# A nanobody against a histidine triad protein

The target was a histidine triad (HIT) family protein from Agitococcus, possibly a single domain of it. All structures and binding effects described here were computed, and none was measured.

Target sequence: MPTIFEKIIAGQAPCHKIAETNLALAFLDIRPLSKGHTLVIPKRHSLDLLAIEQHDLFAVMDLAQQVAKRQMTVLAADGITVWQHNRKAGGQDVFHFHTHVIPRWNGKKLNRPAPLATQQELAALAQLLQF

Starting nanobody: QVQLQESGGGLVQAGGSLRLSCKASGIILSSYATTWYRQAPGKERELVALISVGGDTLTVDSVKGRFTISRDNVQNTVYLEMNNLKPEDTAVYYCNALRPGSPDSYWGQGTQVTVSS

Residues are numbered sequentially along each chain, without an antibody numbering scheme.

The starting design lay along the target helix running from Q120 to L128. From CDR2, L50 rested on the target's A124, S52 on A124 and Q127, V53 on Q127, D56 on Q120, and L58 on K35, E121 and L125. From CDR3, L98 met the target's L128, and P100 met Q127 and Q130. In the framework, Y37 hydrogen-bonded to the backbone of the target's V74, and D61 formed salt bridges with its K35 and K108.

## Step 1: S102E

The binder's S102, in CDR3, only grazed the target's R70. Glutamate there scored level with the starting design, which was retained. E102 hydrogen-bonded to R70 through its backbone, but its charge found no salt bridge.

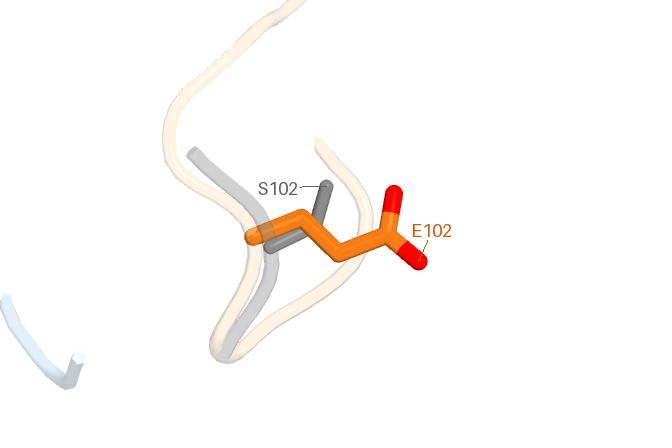
S102E, with no target residue near enough to draw; close-ups show old side chains in gray, new ones in orange and target residues in blue. In every panel, a dashed line is a polar contact in that particular model; the text follows the consensus of the predictions, so the two can differ.

## Step 2: S102T

The same serine, at the edge of the target's R70, was changed to threonine. This was a predicted gain and became the best design so far. T102 still only brushed R70, so the contacts do not explain the improvement.

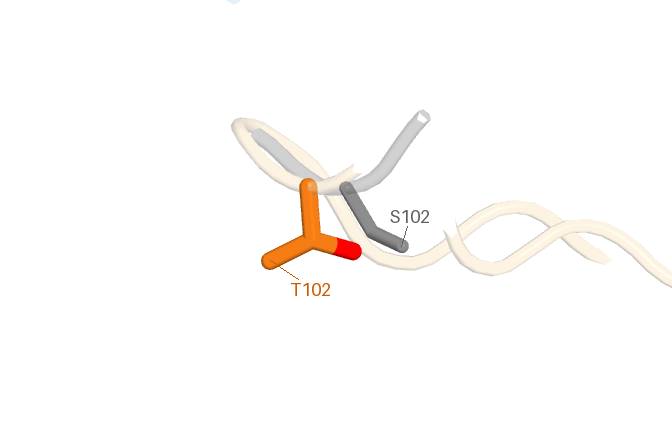
S102T, with no target residue within drawing range.

## Step 3: L98R

In CDR3, L98 lay against the target's L128. Arginine scored far below the best design so far and yielded no reliable model of the complex. A charged side chain was probably a poor substitute in a contact between leucines.

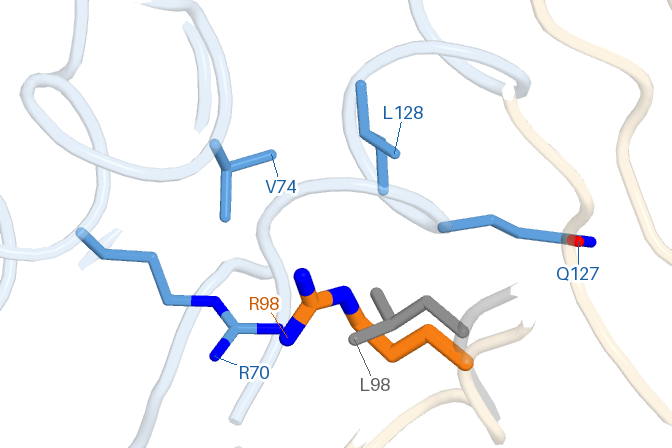
L98R with the target's R70, V74, Q127 and L128.

## Step 4: L50F and V53D

In CDR2, L50 touched the target's A124 and L128, while V53 leaned on Q127 and hydrogen-bonded to it through the backbone. The pair was predicted to be severely damaging, and its placement was uncertain. Either the bulky ring or the new charge could have been responsible.

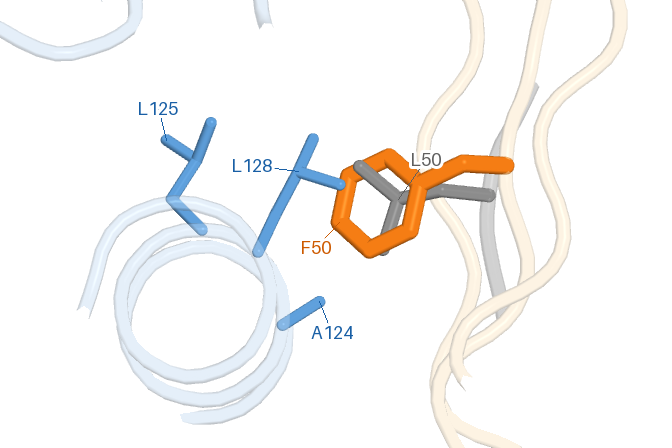
L50F with the target's A124, L125 and L128.

## Step 5: L98F and P100D

The binder's L98 met the target's L128, and P100 rested on Q127 and Q130. Replacing both gave a large predicted loss, with no dependable binding arrangement. Phenylalanine may have crowded the site, or removing proline may have loosened CDR3.

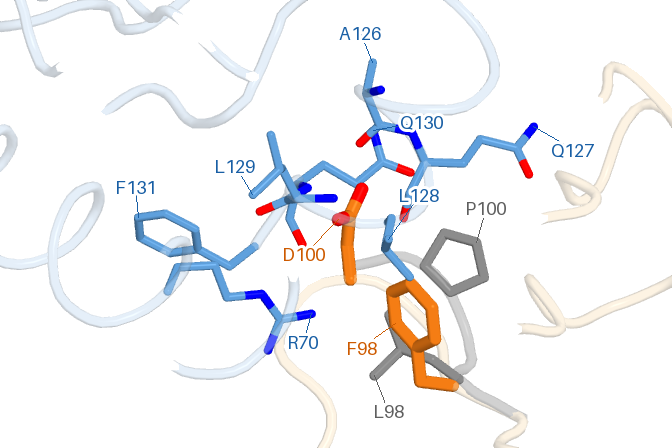
L98F and P100D, overlaid on the earlier design's pose, with the target's R70 and A126 through F131.

## Step 6: T35S

T35, in CDR1, just reached the target's L128. With serine, the nanobody was predicted to bind much more weakly and could not be placed with confidence. The missing methyl group may have filled useful space, although so faint a contact hardly explains so large an effect.

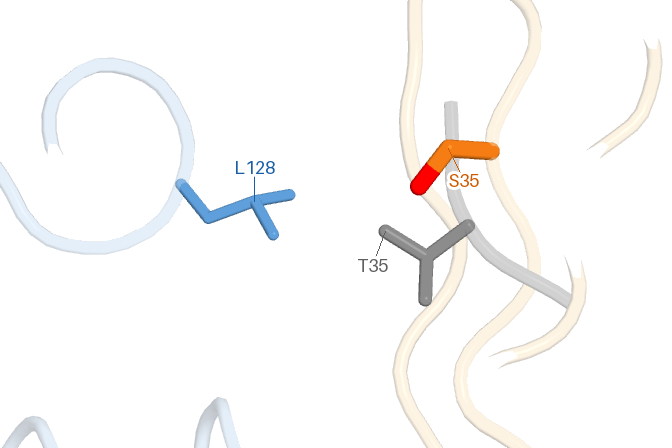
T35S with the target's L128.

## Step 7: T35I

The same threonine, on the fringe of the target's L128, became isoleucine. The variant scored below the best design so far and was set aside. I35 did settle against L128, and the binder's D56 gained contact with the target's A124, so the added contacts leave the loss unexplained.

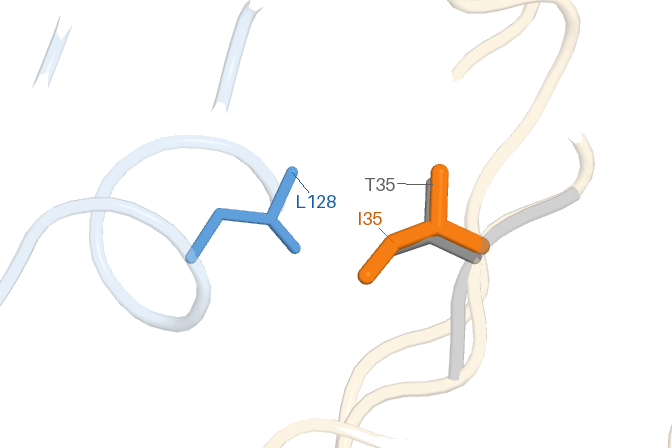
T35I with the target's L128.

## Step 8: G54T and T102I

G54 in CDR2 skimmed the target's Q127, and T102 in CDR3 skimmed R70. Together the swaps were predicted to be very damaging, leaving no trustworthy complex. The turn may have needed glycine's flexibility, or isoleucine may have suited the charged neighbour poorly.

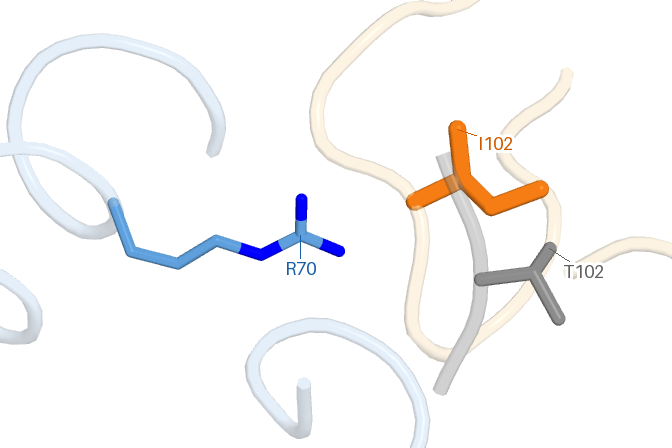
T102I with the target's R70.

## Step 9: D56Y and G101W

The binder's D56 rested on the target's Q120, while G101 lay just within reach of Q130 and F131. The doubly aromatic variant scored far below the best design so far, and its position was unresolved. One or both rings may have been too large.

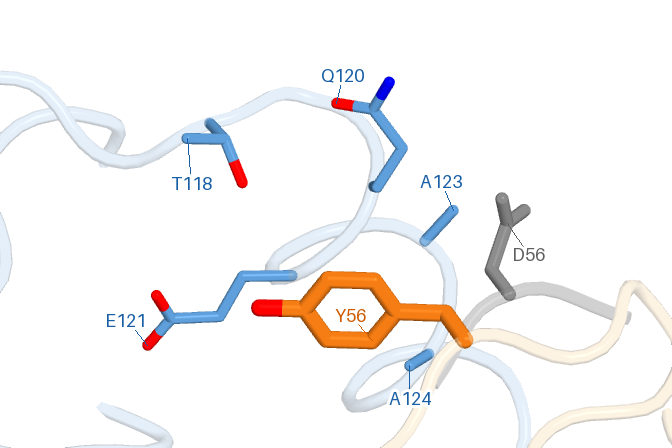
D56Y with the target's T118, Q120, E121, A123 and A124.

## Step 10: V53T

The binder's V53 lay against the target's Q127 and held it by a backbone hydrogen bond. Threonine brought a large predicted gain and became the best design so far. T53 kept both interactions and added a side-chain hydrogen bond to Q127. Threonine is shaped much like valine, so it probably preserved the fit while offering a hydroxyl to the glutamine's amide.

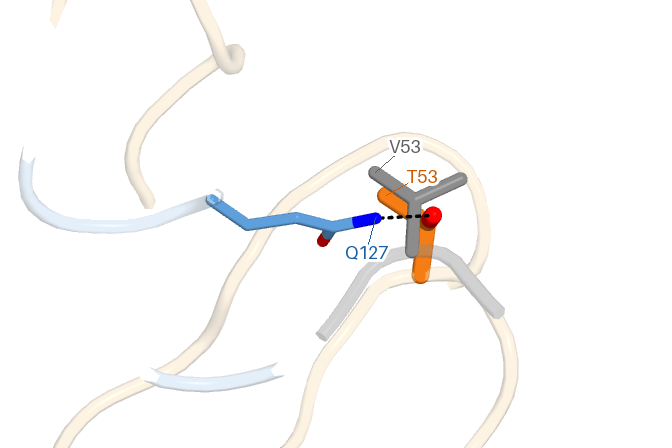
V53T with the target's Q127.

## Step 11: G101T

G101, in CDR3, made only glancing contact with the target's Q130 and F131. The threonine variant was predicted to bind far more weakly, with no convincing placement. As in step 9, the loop may have needed glycine's flexibility or lacked room for a side chain.

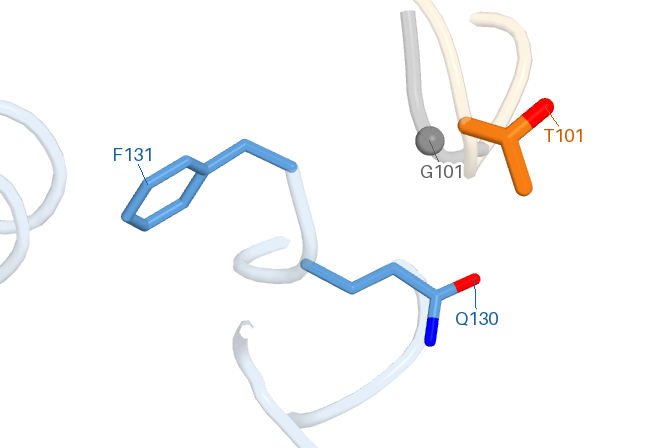
G101T with the target's Q130 and F131.

## Step 12: L98R

L98, still against the target's L128, was changed to arginine in the design that now carried T53. The result was a large predicted loss. R98 lay close to the target's R70, and the binder's S52 lost contact with the target's A124. Repulsion between the arginines probably compounded the loss of a hydrophobic contact, and may also explain step 3.

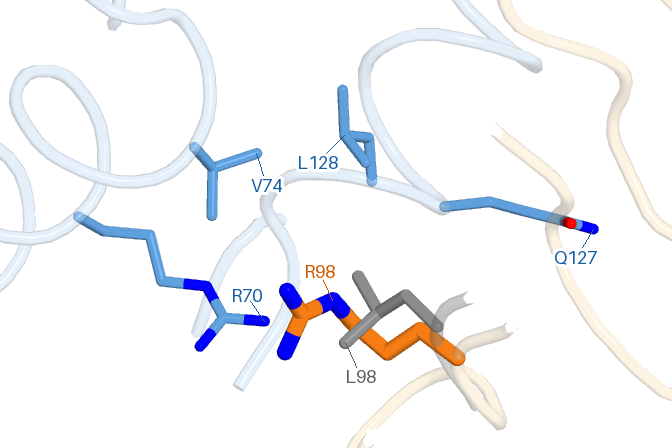
L98R with the target's R70, V74, Q127 and L128.

## Step 13: D56Q and P100V

The binder's D56 touched the target's Q120, and P100 touched Q127 and Q130. The combination scored far below the best design so far and gave no reliable complex. As in step 5, losing proline could have disturbed CDR3, but the two swaps could not be separated.

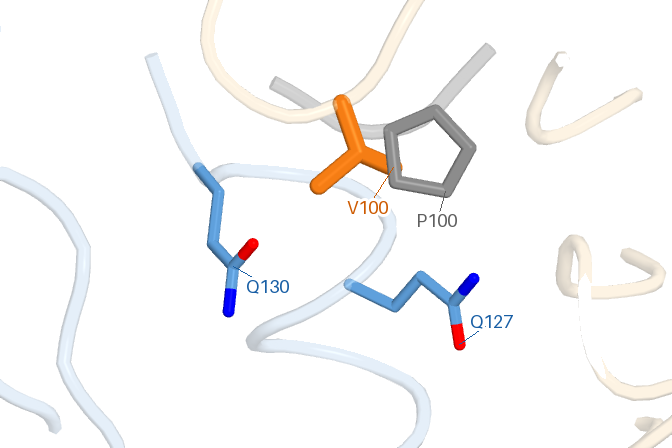
P100V with the target's Q127 and Q130.

## Step 14: T35I and S52T

The binder's T35 grazed the target's L128, and S52 sat on A124 and Q127. This pair was predicted to be advantageous and became the best design so far. I35 pressed against L128, and T52 kept the serine's partners. The binder's T102 gained a backbone hydrogen bond to the target's R70, while P100 lost contact with Q130.

The slightly larger side chains may have fitted the helix more snugly. However, T35I alone had scored lower in step 7, before T53 was present, and S52T was never tried alone, so neither swap can take the credit.

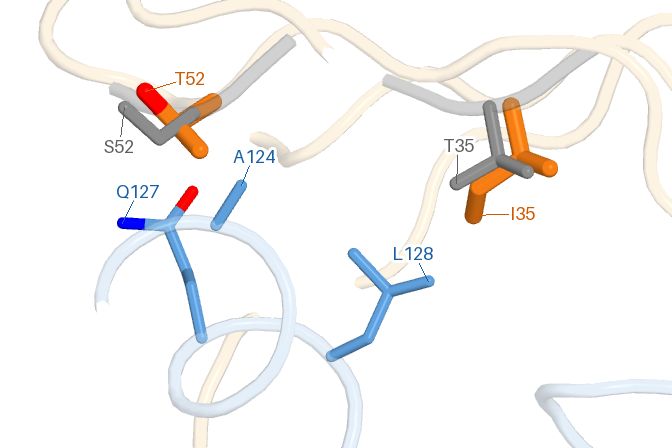
T35I and S52T with the target's A124, Q127 and L128.

## Step 15: A33P and D56Q

A33 in CDR1 brushed the target's Q127 and L128, and D56 in CDR2 rested on Q120. The swaps produced a large predicted loss. P33 leaned on Q127, but Q56 only skimmed Q120, A123 and A124. Although the binder's L98 gained the target's V74, L50 lost A124, P100 lost Q127, and D61 lost its salt bridge with K35. Such scattered changes suggest that the whole nanobody shifted.

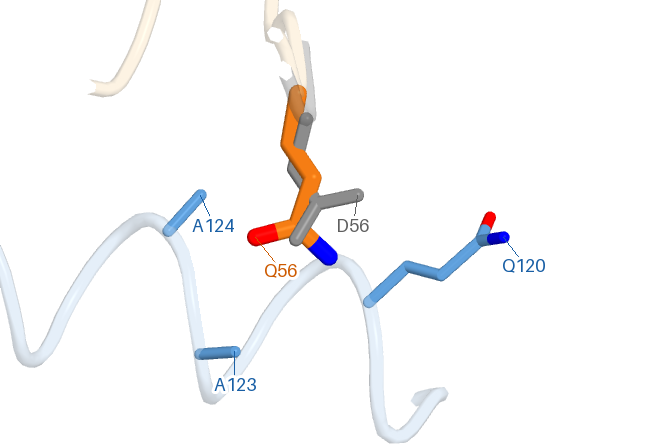
D56Q with the target's Q120, A123 and A124.

## Step 16: A33P and P103D

The binder's A33 lay at the edge of the target's Q127 and L128, and P103 in CDR3 at the edge of R70. The variant scored below the best design so far. D103 formed a salt bridge with R70 and P33 met Q127, but the binder's P100 again lost Q127. P33 may have displaced it in both steps, though neither isolated that swap.

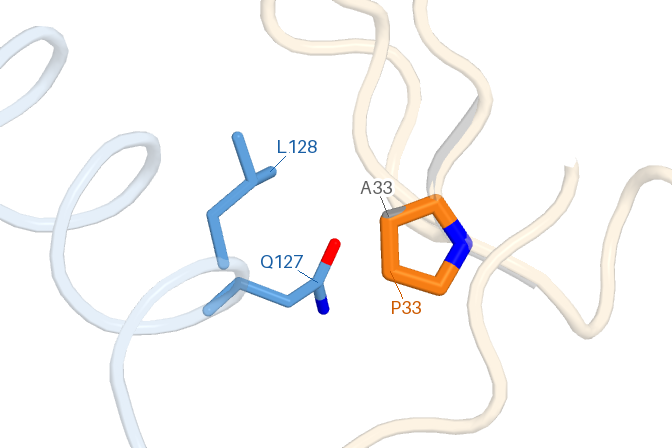
A33P with the target's Q127 and L128.

## Step 17: T57S and L98F

The backbone of T57, in CDR2, hydrogen-bonded to the target's Q120, and L98 lay on L128. The pair was predicted to be highly damaging, and the binding arrangement was uncertain. Serine could in principle make the same backbone bond, so suspicion falls on phenylalanine, as in step 5, although it was never tried alone.

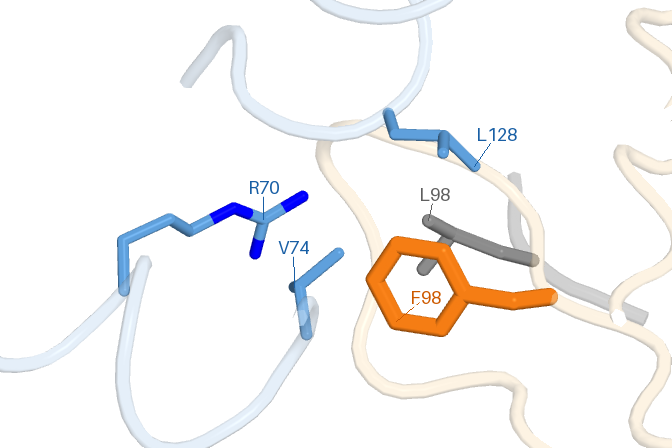
L98F with the target's R70, V74 and L128.

## Step 18: T52Y

The binder's T52 sat against the target's A124 and Q127. Tyrosine scored far below the best design so far, with no dependable placement. A site this close to the helix probably had room for serine or threonine but not for an aromatic ring.

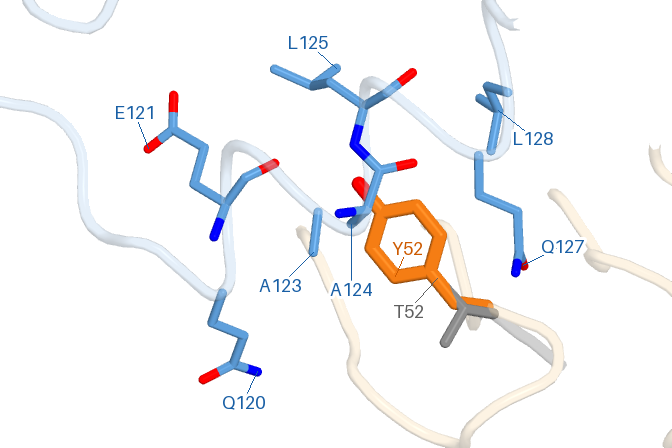
T52Y, overlaid on the earlier design's pose, with the target's Q120, E121, A123, A124, L125, Q127 and L128.

## What the predictions favor

The best design overall came from step 14 and carried T35I, S52T, V53T and S102T. It scored far above the start, and its interface was predicted with confidence.

Final nanobody: QVQLQESGGGLVQAGGSLRLSCKASGIILSSYATIWYRQAPGKERELVALITTGGDTLTVDSVKGRFTISRDNVQNTVYLEMNNLKPEDTAVYYCNALRPGTPDSYWGQGTQVTVSS

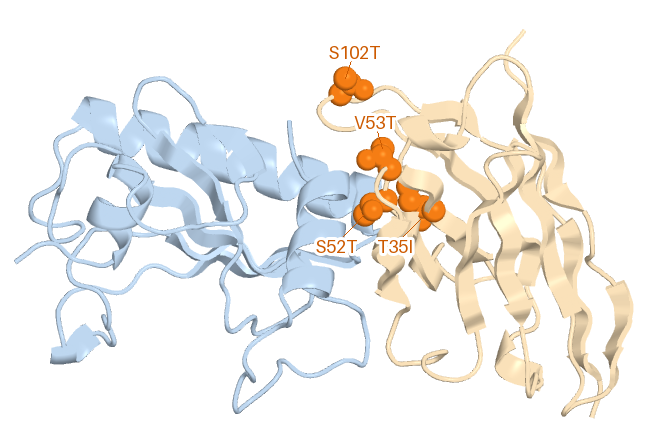
The final complex, with the target in pale blue, the binder in pale orange and side chains that differ from the start as orange spheres.

The predictions favor a close fit along the target's Q120 to L128 helix. Aliphatic binder side chains covered its hydrophobic face: L50 and L98 on L128, L50 and L58 on A124, and L58 on L125. I35 also met L128, but helped only as part of a design carrying T52 and T53. The target's Q127 favored small hydroxyl-bearing neighbours, above all T53, the clearest single improvement.

Around this core, the binder's D56 and T57 held the target's Q120, Y37 bonded to the V74 backbone, L47 rested on L75, and D61 paired with K35 and K108. Y37, L47 and D61 were never varied. Beside the target's R70, threonine was preferred at binder position 102.

The predictions argue against positive charge at binder position 98, an aromatic ring at 52, serine at 35 and replacing G101. Aromatics at 50, 56 and 98 and replacements of A33, G54 or P100 also fared poorly, but only in paired swaps. Overall, this target favored small changes that preserved shape, and an added contact or salt bridge did not by itself ensure a predicted gain.